# Editing a minibinder against molybdopterin synthase

The starting design is an 87-residue minibinder that rests its first helix against the catalytic subunit of a bacterial molybdopterin synthase.

Target: MEEIYVQITTDEISLEDAIMRVKSPNHGAIDLFIGVVRNNHDGREVSRITYDAHEKLAKRSLADICRKAMGFWPNTRYAVLHYKGELPVGGTSIVIAASSPHRAESFESCRYVIEEIKLRAPIWKKEHYLEGKSEWLPGHSLRYDAGYATELCCGKCCGEKHG

Starting binder: MDFKELPQDAEYLRLMIEFMYEKAEKGERGSGLALFRNAILARLYNNPENLENLSREDKERLIEVVKYYKEIWSEEDYEKIISILRQ

Predicted structure:
């Protein structure tokens, strides 16, 4: 059984499926992170979110994050399921299951995986507000406006570029 | 974004080209542009052989995408990218 299960899905995410993917006779702990759509962001009321991703690229990146986690916490198993498409407030956007022999590693690795996903996964969200315009937000720390991304890369992340 | 954190292998690059080619065919602008820009620039400055060694077909697709999203490059970077892909 593969220790890493990753999926990008347009269907409702099954918590039971995530749990079953990480069970092992030698593992006494499973931790779950469940990401849920909130009704607000930065003081603005959110009505729904649209998630976008290229399935193959996103699955590759999710799997890479889990492999790195396995380097820090050997003998761990992961399931990461991320929603793609439109999701109302209260909808589940992501489920991460992490299992390990003992509880400390499951907490630590689960936290590591969600933080790395937020930092690096190529999954974008557009928040739809009750008031004002919608815009694509990065699933990672990058952001841009329509048609002109150069200043964000050059001014913020590209400070390292020459090299 | 930190160029050093992006995967540098050929498979990642091909997936990125596929992603952006699909978006360009649909006329989409928005999601993915910063990641695409960073993935290409990381190779241009750190591992240019990964661009040089693309198949002819992948080079042609990448040229189309780079031109379609011309606004995301500096003039200097655009010229360097196109020059490498046309070798």
């Amino acid at each position: 059984m593969e220790e890493i299960y990753v999926q990008i899905t347009t269907d409702e995410i099954s918590l039971e499926d995530a749990i079953m993917r990480v069970k092992s006779p030698n593992h006494g702990a499973i931790d779950l992170f469940i990401g849920v759509v909130r009704n607000n962001h930065d003081g603005r009321e959110v009505s729904r979110i649209t998630y976008d991703a290229h399935e193959k690229l996103a699955k590759r990146s999710l799997a890479d994050i889990c492999r790195k986690a396995m380097g820090f916490w050997p003998n761990t198993r992961y399931a990461v399921l991320h929603y793609k498409g439109e999701l109302p407030v209260g909808g589940t956007s992501i489920v991460i299951a992490a299992s390990s022999p003992h509880r400390a590693e499951s907490f630590e690795s689960c936290r590591y995986v969600i933080e790395e996903i937020k930092l690096r996964a190529p999954i974008w969200k557009k928040e739809h507000y009750l008031e004002g315009k919608s815009e694509w937000l990065p699933g990672h720390s990058l952001r841009y406006d329509a048609g002109y991304a150069t200043e964000l890369c050059c001014g913020k992340c590209c400070g390292e570029k020459h090299g | 974004m930190d160029f050093k954190e992006l995967p540098q292998d050929a498979e990642y690059l091909r997936l990125m080209i596929e992603f952006m080619y699909e978006k360009a065919e649909k006329g989409e602008r928005g999601s993915g542009l910063a990641l695409f820009r960073n993935a290409i620039l990381a190779r241009l400055y750190n591992n240019p052989e990964n661009l040089e060694n693309l198949s002819r077909e992948d080079k042609e697709r990448l040229i189309e995408v780079v031109k379609y999203y011309k606004e995301i490059w500096s003039e200097e970077d655009y010229e360097k990218i196109i020059s490498i892909l046309r070798q």

Along that helix, Tyr12, Leu15 and Met16 gather around target Leu57. Binder Glu18 and Phe19 meet target His54, while binder Phe19, Ser31 and Leu35 lean on target Trp124. Salt bridges join binder Asp9 to target Arg60 and binder Lys23 to target Asp52.

All structures and outcomes here are computed, and none has been checked by experiment. Each trial edits the best design so far, the incumbent, and only improvements carry forward.

## 1. Pro7Gln

Binder Pro7, in the opening loop, grazes target Arg60 and Asp64. Predicted affinity after Pro7Gln stands below the incumbent's. The variant has no reliable pose to inspect, but proline's rigidity may help hold the loop in shape.

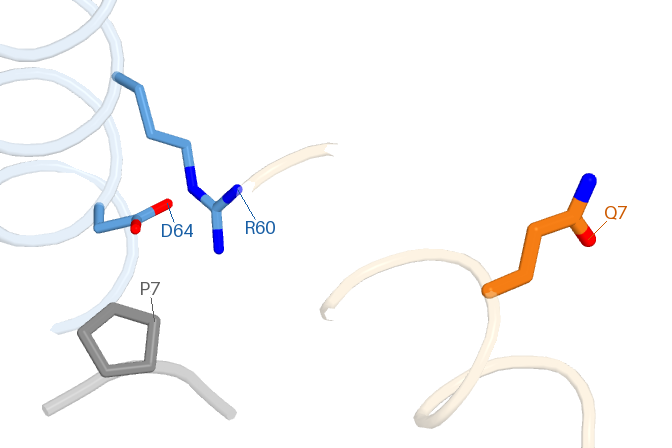
Pro7Gln beside target Arg60 and Asp64, with the old side chain gray, the new one orange and target residues blue. Dashes in these pictures mark polar contacts in a single prediction; only those that persist from model to model count as bonds in the text.

## 2. Glu11Tyr and Glu71Tyr

Binder Glu11, in helix 1, brushes target Arg60, and Glu71, in helix 4, brushes target Tyr148. The pair is predicted to leave the binder holding on far less tightly. No dependable pose emerges. Trading two surface charges for bulky rings could be the trouble, though neither edit is isolated.

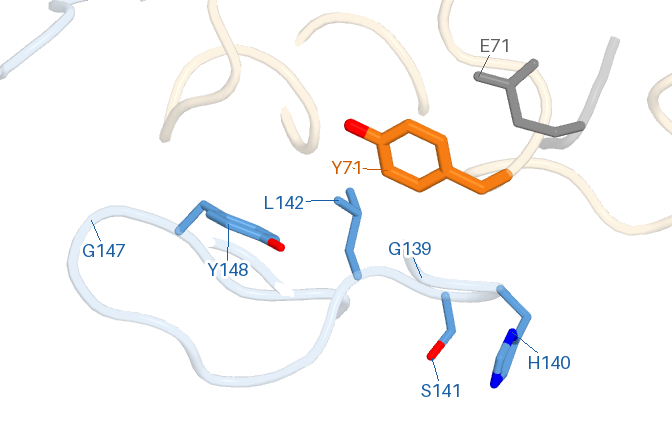
Glu71Tyr near target Leu142 and Tyr148.

## 3. Ser31His

Binder Ser31, in the loop before helix 2, hydrogen-bonds to target Asp52 and lies against target Trp124 and Trp136. The modelled interaction benefits from Ser31His, and the edit is kept.

Histidine retains those partners, and its ring may offer the tryptophans more surface. The pose also shifts, bringing binder Leu15 onto target Arg60 and binder Phe19 onto target Leu57, so the gain could be indirect.

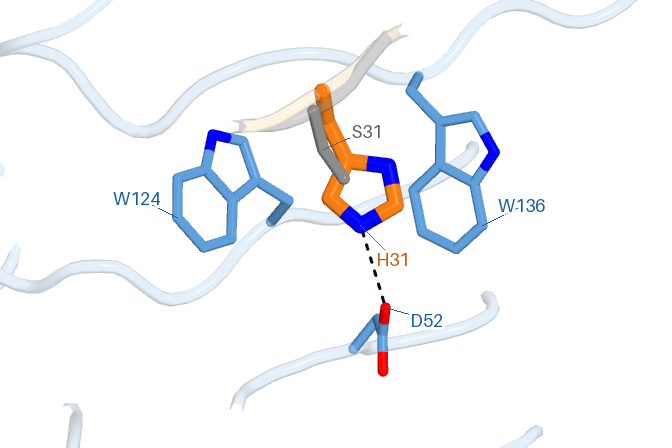
Ser31His with target Asp52, Trp124 and Trp136.

## 4. Glu5Tyr

Binder Glu5, in the opening loop, just reaches target Arg120. Computed affinity after Glu5Tyr falls far below the incumbent's. The variant cannot be placed with confidence, but an acid plausibly suits the nearby arginine better than a neutral ring does.

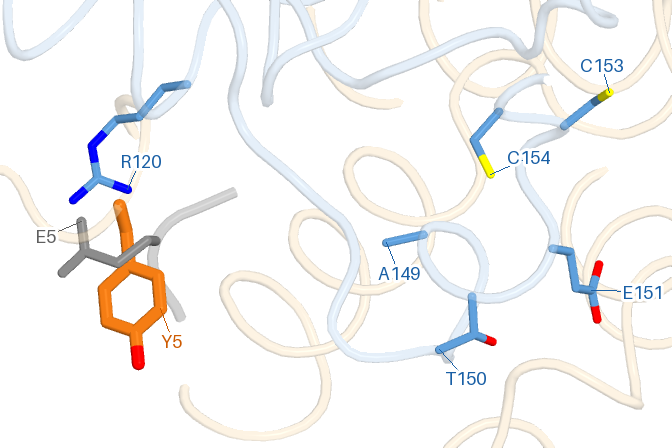
Glu5Tyr near target Arg120 and Glu151.

## 5. Glu18Asp and Gly32Asn

Binder Glu18 hydrogen-bonds to target His54 and forms a salt bridge with target Lys56. Gly32, in helix 2, skims target Trp124. Together the edits are expected to loosen binding greatly.

Asp18 hardly reaches target His54. Asn32 settles on target Trp124, while binder Leu35 loses that ring as the pose moves. A shortened acid, crowding at the tryptophan, or both may be responsible.

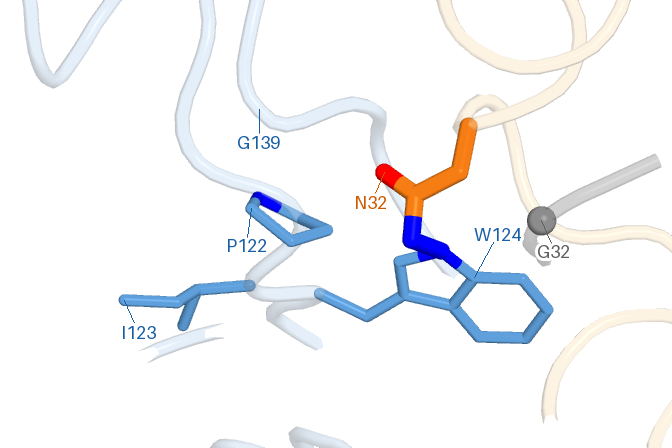
Gly32Asn beside target Pro122 and Trp124.

## 6. Leu6Phe and Trp73Phe

Binder Leu6 and Trp73 sit in loops, neither in steady contact with the target. The predicted interaction benefits, and both edits join the incumbent.

Phe6 only grazes target Tyr144, and Phe73 has no steady partner. In the shifted pose, binder Glu5 gains a salt bridge to target Lys68, while binder Glu18 loses its hydrogen bond to target His54. The new side chains' own contacts do not explain the gain.

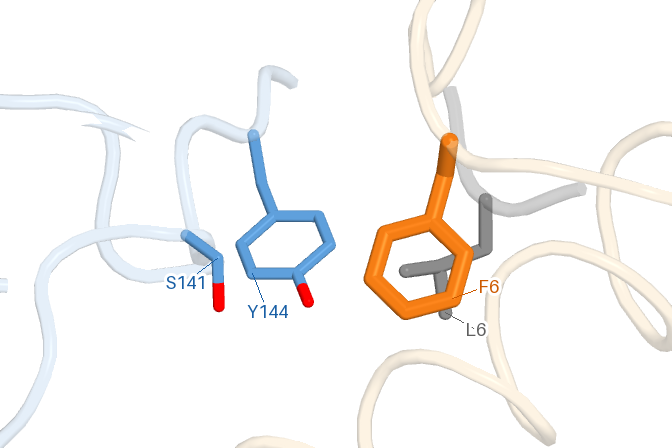
Leu6Phe near target Ser141 and Tyr144.

## 7. Glu5Asp and Tyr12Asp

Binder Glu5 pairs with target Lys68 and Arg120, while binder Tyr12 covers target Leu57 and Arg60. Predicted affinity after these edits stands far below the incumbent's.

Asp5 holds no steady contact. Asp12 forms a salt bridge with target Arg60 but leaves Leu57. The new charge pair apparently cannot make up for the lost reach and hydrophobic cover.

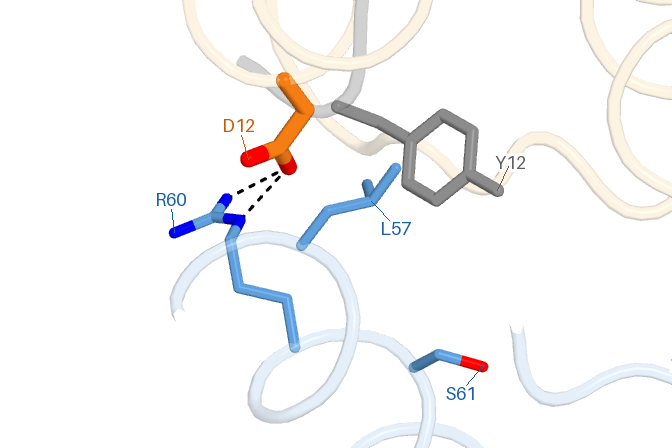
Tyr12Asp with target Leu57, Arg60 and Ser61.

## 8. Gly32Asn and Asn38Asp

In binder helix 2, Gly32 lightly touches target Trp124, and Asn38 brushes target Leu142 and Tyr144. The edits leave the binder with a much weaker predicted grip.

Asn32 gains a backbone hydrogen bond with target Trp124, and Asp38 bonds to target Ser141 and the Leu142 backbone. However, binder helix 1 loses packing against target Leu57 and Arg60, which may matter more than the added bonds.

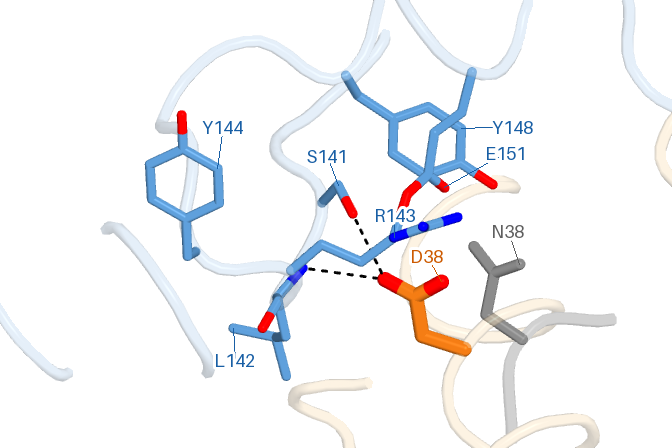
Asn38Asp beside target Ser141, Leu142 and Tyr144.

## 9. Met1Val and Asn38Glu

The binder's terminal Met1 rests on target Tyr148, and binder Asn38 skims target Leu142 and Tyr144. The computed interaction suffers badly.

Val1 loses its partner. Glu38 pairs with target Arg143, but the pose moves and binder His31 gives up its hydrogen bond to target Asp52. The new bridge may draw the binder out of a better position.

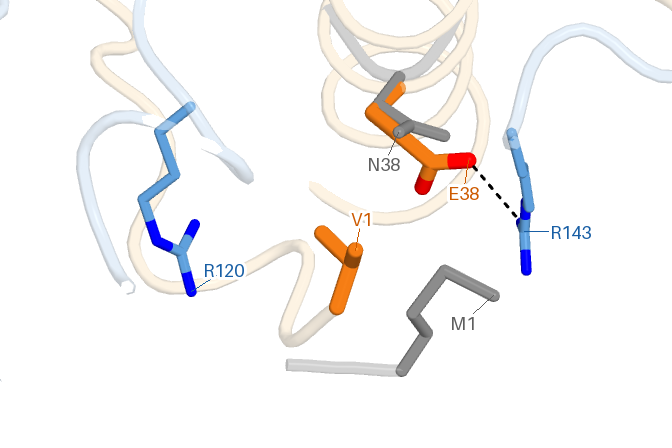
Met1Val and Asn38Glu with target Arg120 and Arg143.

## 10. Phe6Gln and Glu18Trp

Binder Phe6 grazes target Tyr144, and binder Glu18 now only brushes target His54 and Lys56. Modelled affinity after the pair lies far below the incumbent's. With no trustworthy pose, the cause is unclear, although tryptophan may be too bulky for that polar spot.

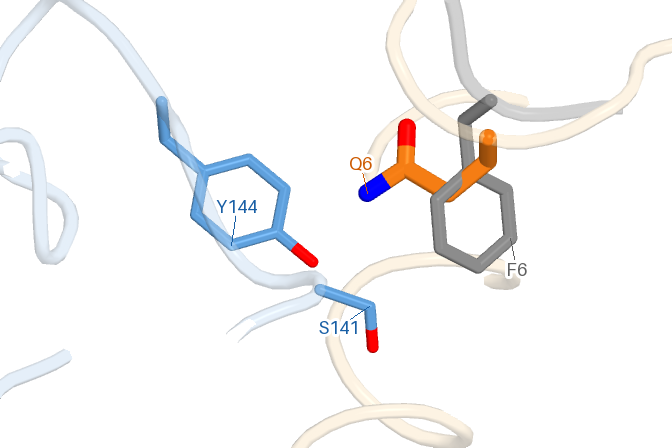
Phe6Gln near target Ser141 and Tyr144.

## 11. Asp9Ser and Leu41Val

Binder Asp9 forms a salt bridge from the opening loop to target Arg60, and Leu41, in helix 2, leans on target Tyr148. The edits are predicted to leave binding much looser.

Ser9 hydrogen-bonds to target Asp64 instead, the shorter Val41 loses contact, and binder Glu5 loses its bridge to target Arg120. Weaker charge pairing probably contributes.

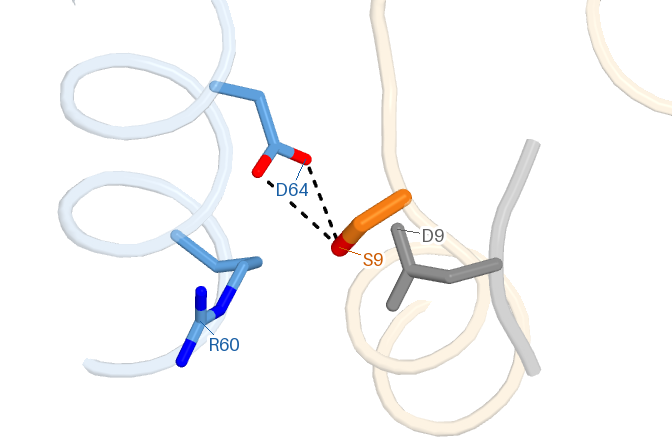
Asp9Ser with target Arg60 and Asp64.

## 12. Phe19Leu and Tyr45Asp

Binder Phe19 nestles among target His54, Leu57 and Trp124, while Tyr45, in helix 2, just reaches target Tyr148. The predicted interaction suffers heavily. No reliable pose results. Leucine may fail to span the patch that the ring covers, though Tyr45Asp could also be costly.

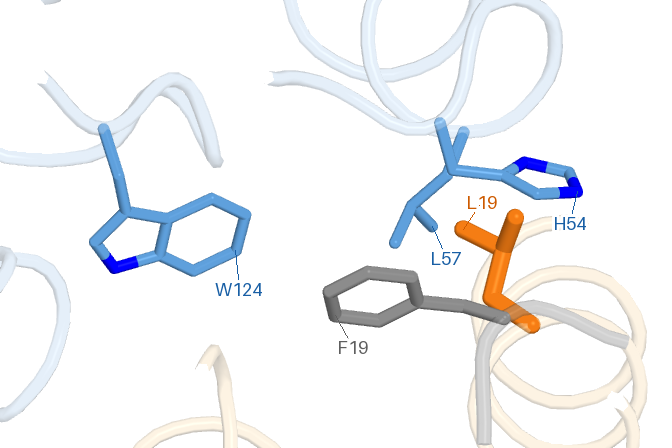
Phe19Leu among target His54, Leu57 and Trp124.

## 13. Asp9Tyr and Ala34Leu

Binder Asp9 pairs with target Arg60, whereas Ala34, in helix 2, has no steady partner. Expected affinity after these edits stands far below the incumbent's. The pose is uncertain, but tyrosine cannot supply the salt bridge, and leucine adds bulk that may not fit.

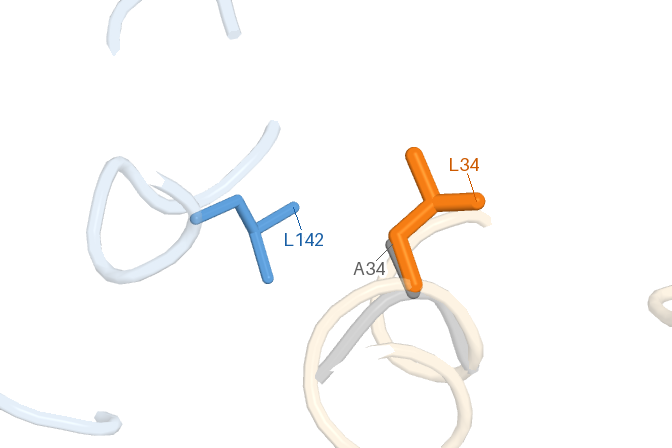
Ala34Leu near target Leu142.

## 14. Met16Tyr and His31Ser

Binder Met16 lies on target Leu57. Binder His31 hydrogen-bonds to target Asp52 and touches target Trp124 and Trp136. The pair is predicted to tighten binding, and both edits carry forward.

Tyr16 spans target Leu57 and Pro122. In a shifted pose, the restored Ser31 hydrogen-bonds to the backbone of target Lys125 and Leu137, while its own backbone pairs with that of target Trp136, Leu137 and Gly139. Since serine lost to histidine earlier, its value probably depends on the pose, which Tyr16 may help set.

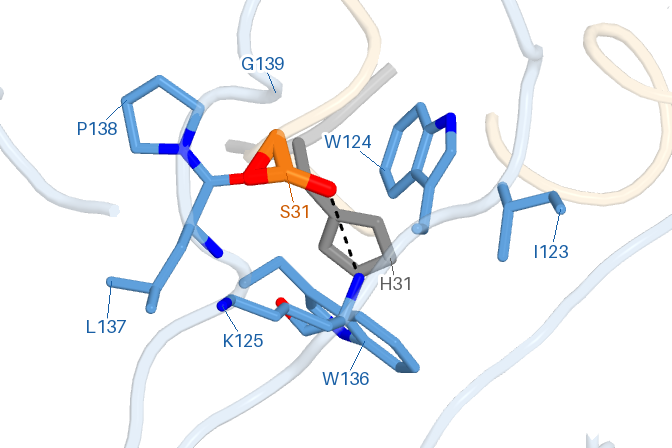
His31Ser with target Lys125, Trp136, Leu137 and Gly139.

## 15. Phe6Leu and Ala24Val

Binder Phe6 now brushes target Lys68, and Ala24, in helix 1, makes no steady target contact. The modelled interaction suffers greatly.

Neither new residue engages the target. The pose shifts, returning binder Ser31 to target Asp52 and Trp124 and costing binder Pro7, Tyr12 and Leu15 some packing. Branched valine, a poorer helix former than alanine, may disturb the binder's shape.

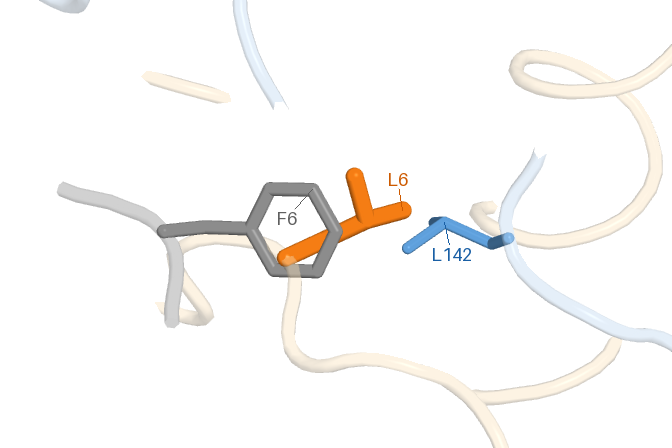
Phe6Leu near target Leu142.

## 16. Phe6Leu and Arg43Ile

Binder Phe6, lightly touching target Lys68, changes alongside Arg43, a helix 2 residue with no steady target partner. Predicted affinity stands about level with the incumbent's, so neither edit is kept.

Leu6 meets target Arg120, perhaps offsetting packing lost at target Asp64 and Ser61. Leucine's tolerance here casts suspicion on Ala24Val in the previous trial, without proving the case.

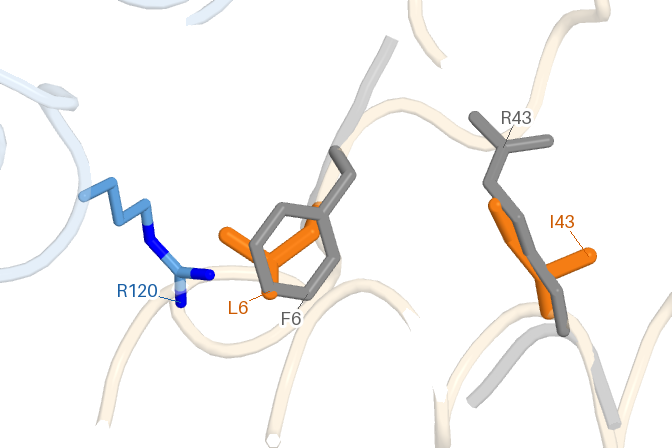
Phe6Leu and Arg43Ile with target Arg120.

## 17. Tyr12Gln

Binder Tyr12 lies across target Leu57, Arg60 and Ser61. Tyr12Gln is expected to leave the binder attached far less tightly.

Gln12 still touches target Leu57 and Arg60 and adds a hydrogen bond to Asp64, but the pose shifts and binder Ser31 loses its bonds to target Leu137. The broad ring seems to position the whole binder in a way that smaller polar groups do not.

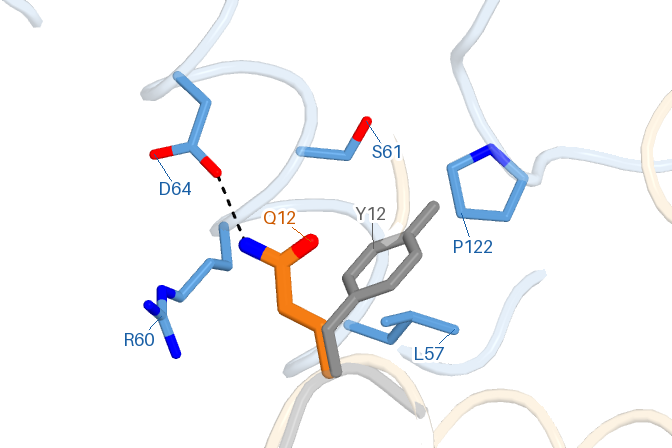
Tyr12Gln with target Leu57, Arg60, Ser61 and Asp64.

## 18. Glu11Asp and Leu35Gln

Binder Glu11 grazes target Arg60, and Leu35, in helix 2, rests on target Arg120 and Pro122. The computed interaction suffers.

Asp11 loses contact. Gln35 hydrogen-bonds to the backbone of target Lys118 but leaves Pro122, and binder Glu18 parts from target His54. Again, new polar bonds may not repay the contacts they displace.

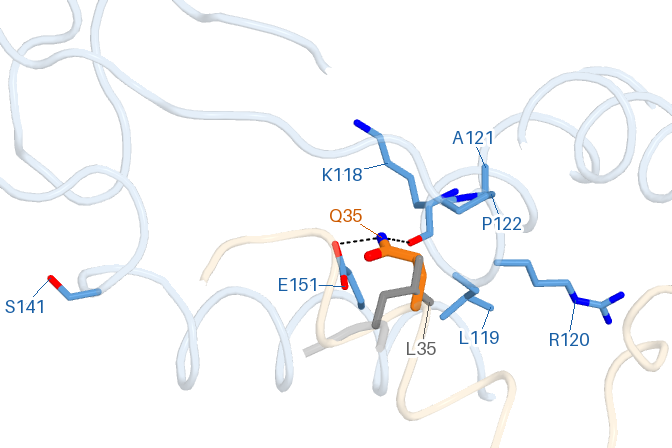
Leu35Gln beside target Lys118, Arg120 and Pro122.

## The final design

The best design comes from trial 14 and carries Leu6Phe, Met16Tyr and Trp73Phe, with position 31 back at serine. Its interface is confidently modelled, and its predicted binding is far better than the starting design's.

Final binder: MDFKEFPQDAEYLRLYIEFMYEKAEKGERGSGLALFRNAILARLYNNPENLENLSREDKERLIEVVKYYKEIFSEEDYEKIISILRQ

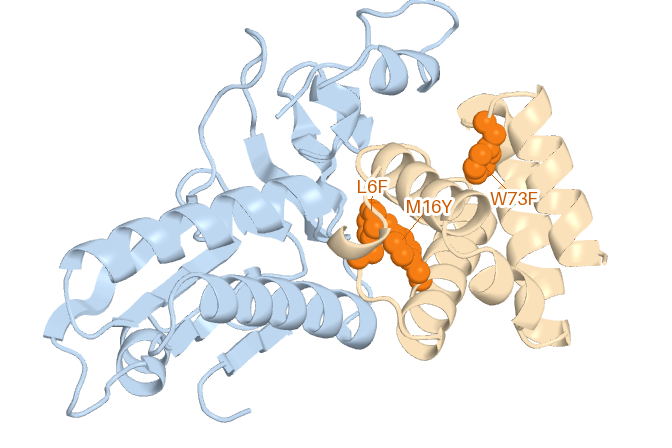
The final complex, with the target pale blue, the binder pale orange and side chains that differ from the start as orange spheres.

## What this target wants

The predictions favor a broad, largely aromatic helix face over target Leu57. Binder Tyr12, Leu15, Tyr16 and Phe19 provide it and extend it to target His54, Pro122 and Trp124. Tyr12 has the clearest support, since it was edited alone. Binder Met20, Leu33 and Leu35 add nonpolar packing nearby.

Around this core, the favored design matches charges: binder Glu5 with target Arg120, binder Asp9 with target Arg60, and binder Lys23 with target Asp52. Binder Glu18 has the length to hydrogen-bond to target His54, and in the final pose a small serine at binder position 31 fits against the target's backbone.

The predictions argue against removing or shortening the opening loop's acids and against swapping core packing for polar groups. More tentatively, since those edits came in pairs, they discourage enlarging binder Ala24, Gly32 or Ala34. Above all, they disfavor gaining a hydrogen bond or salt bridge at the price of unseating the first helix.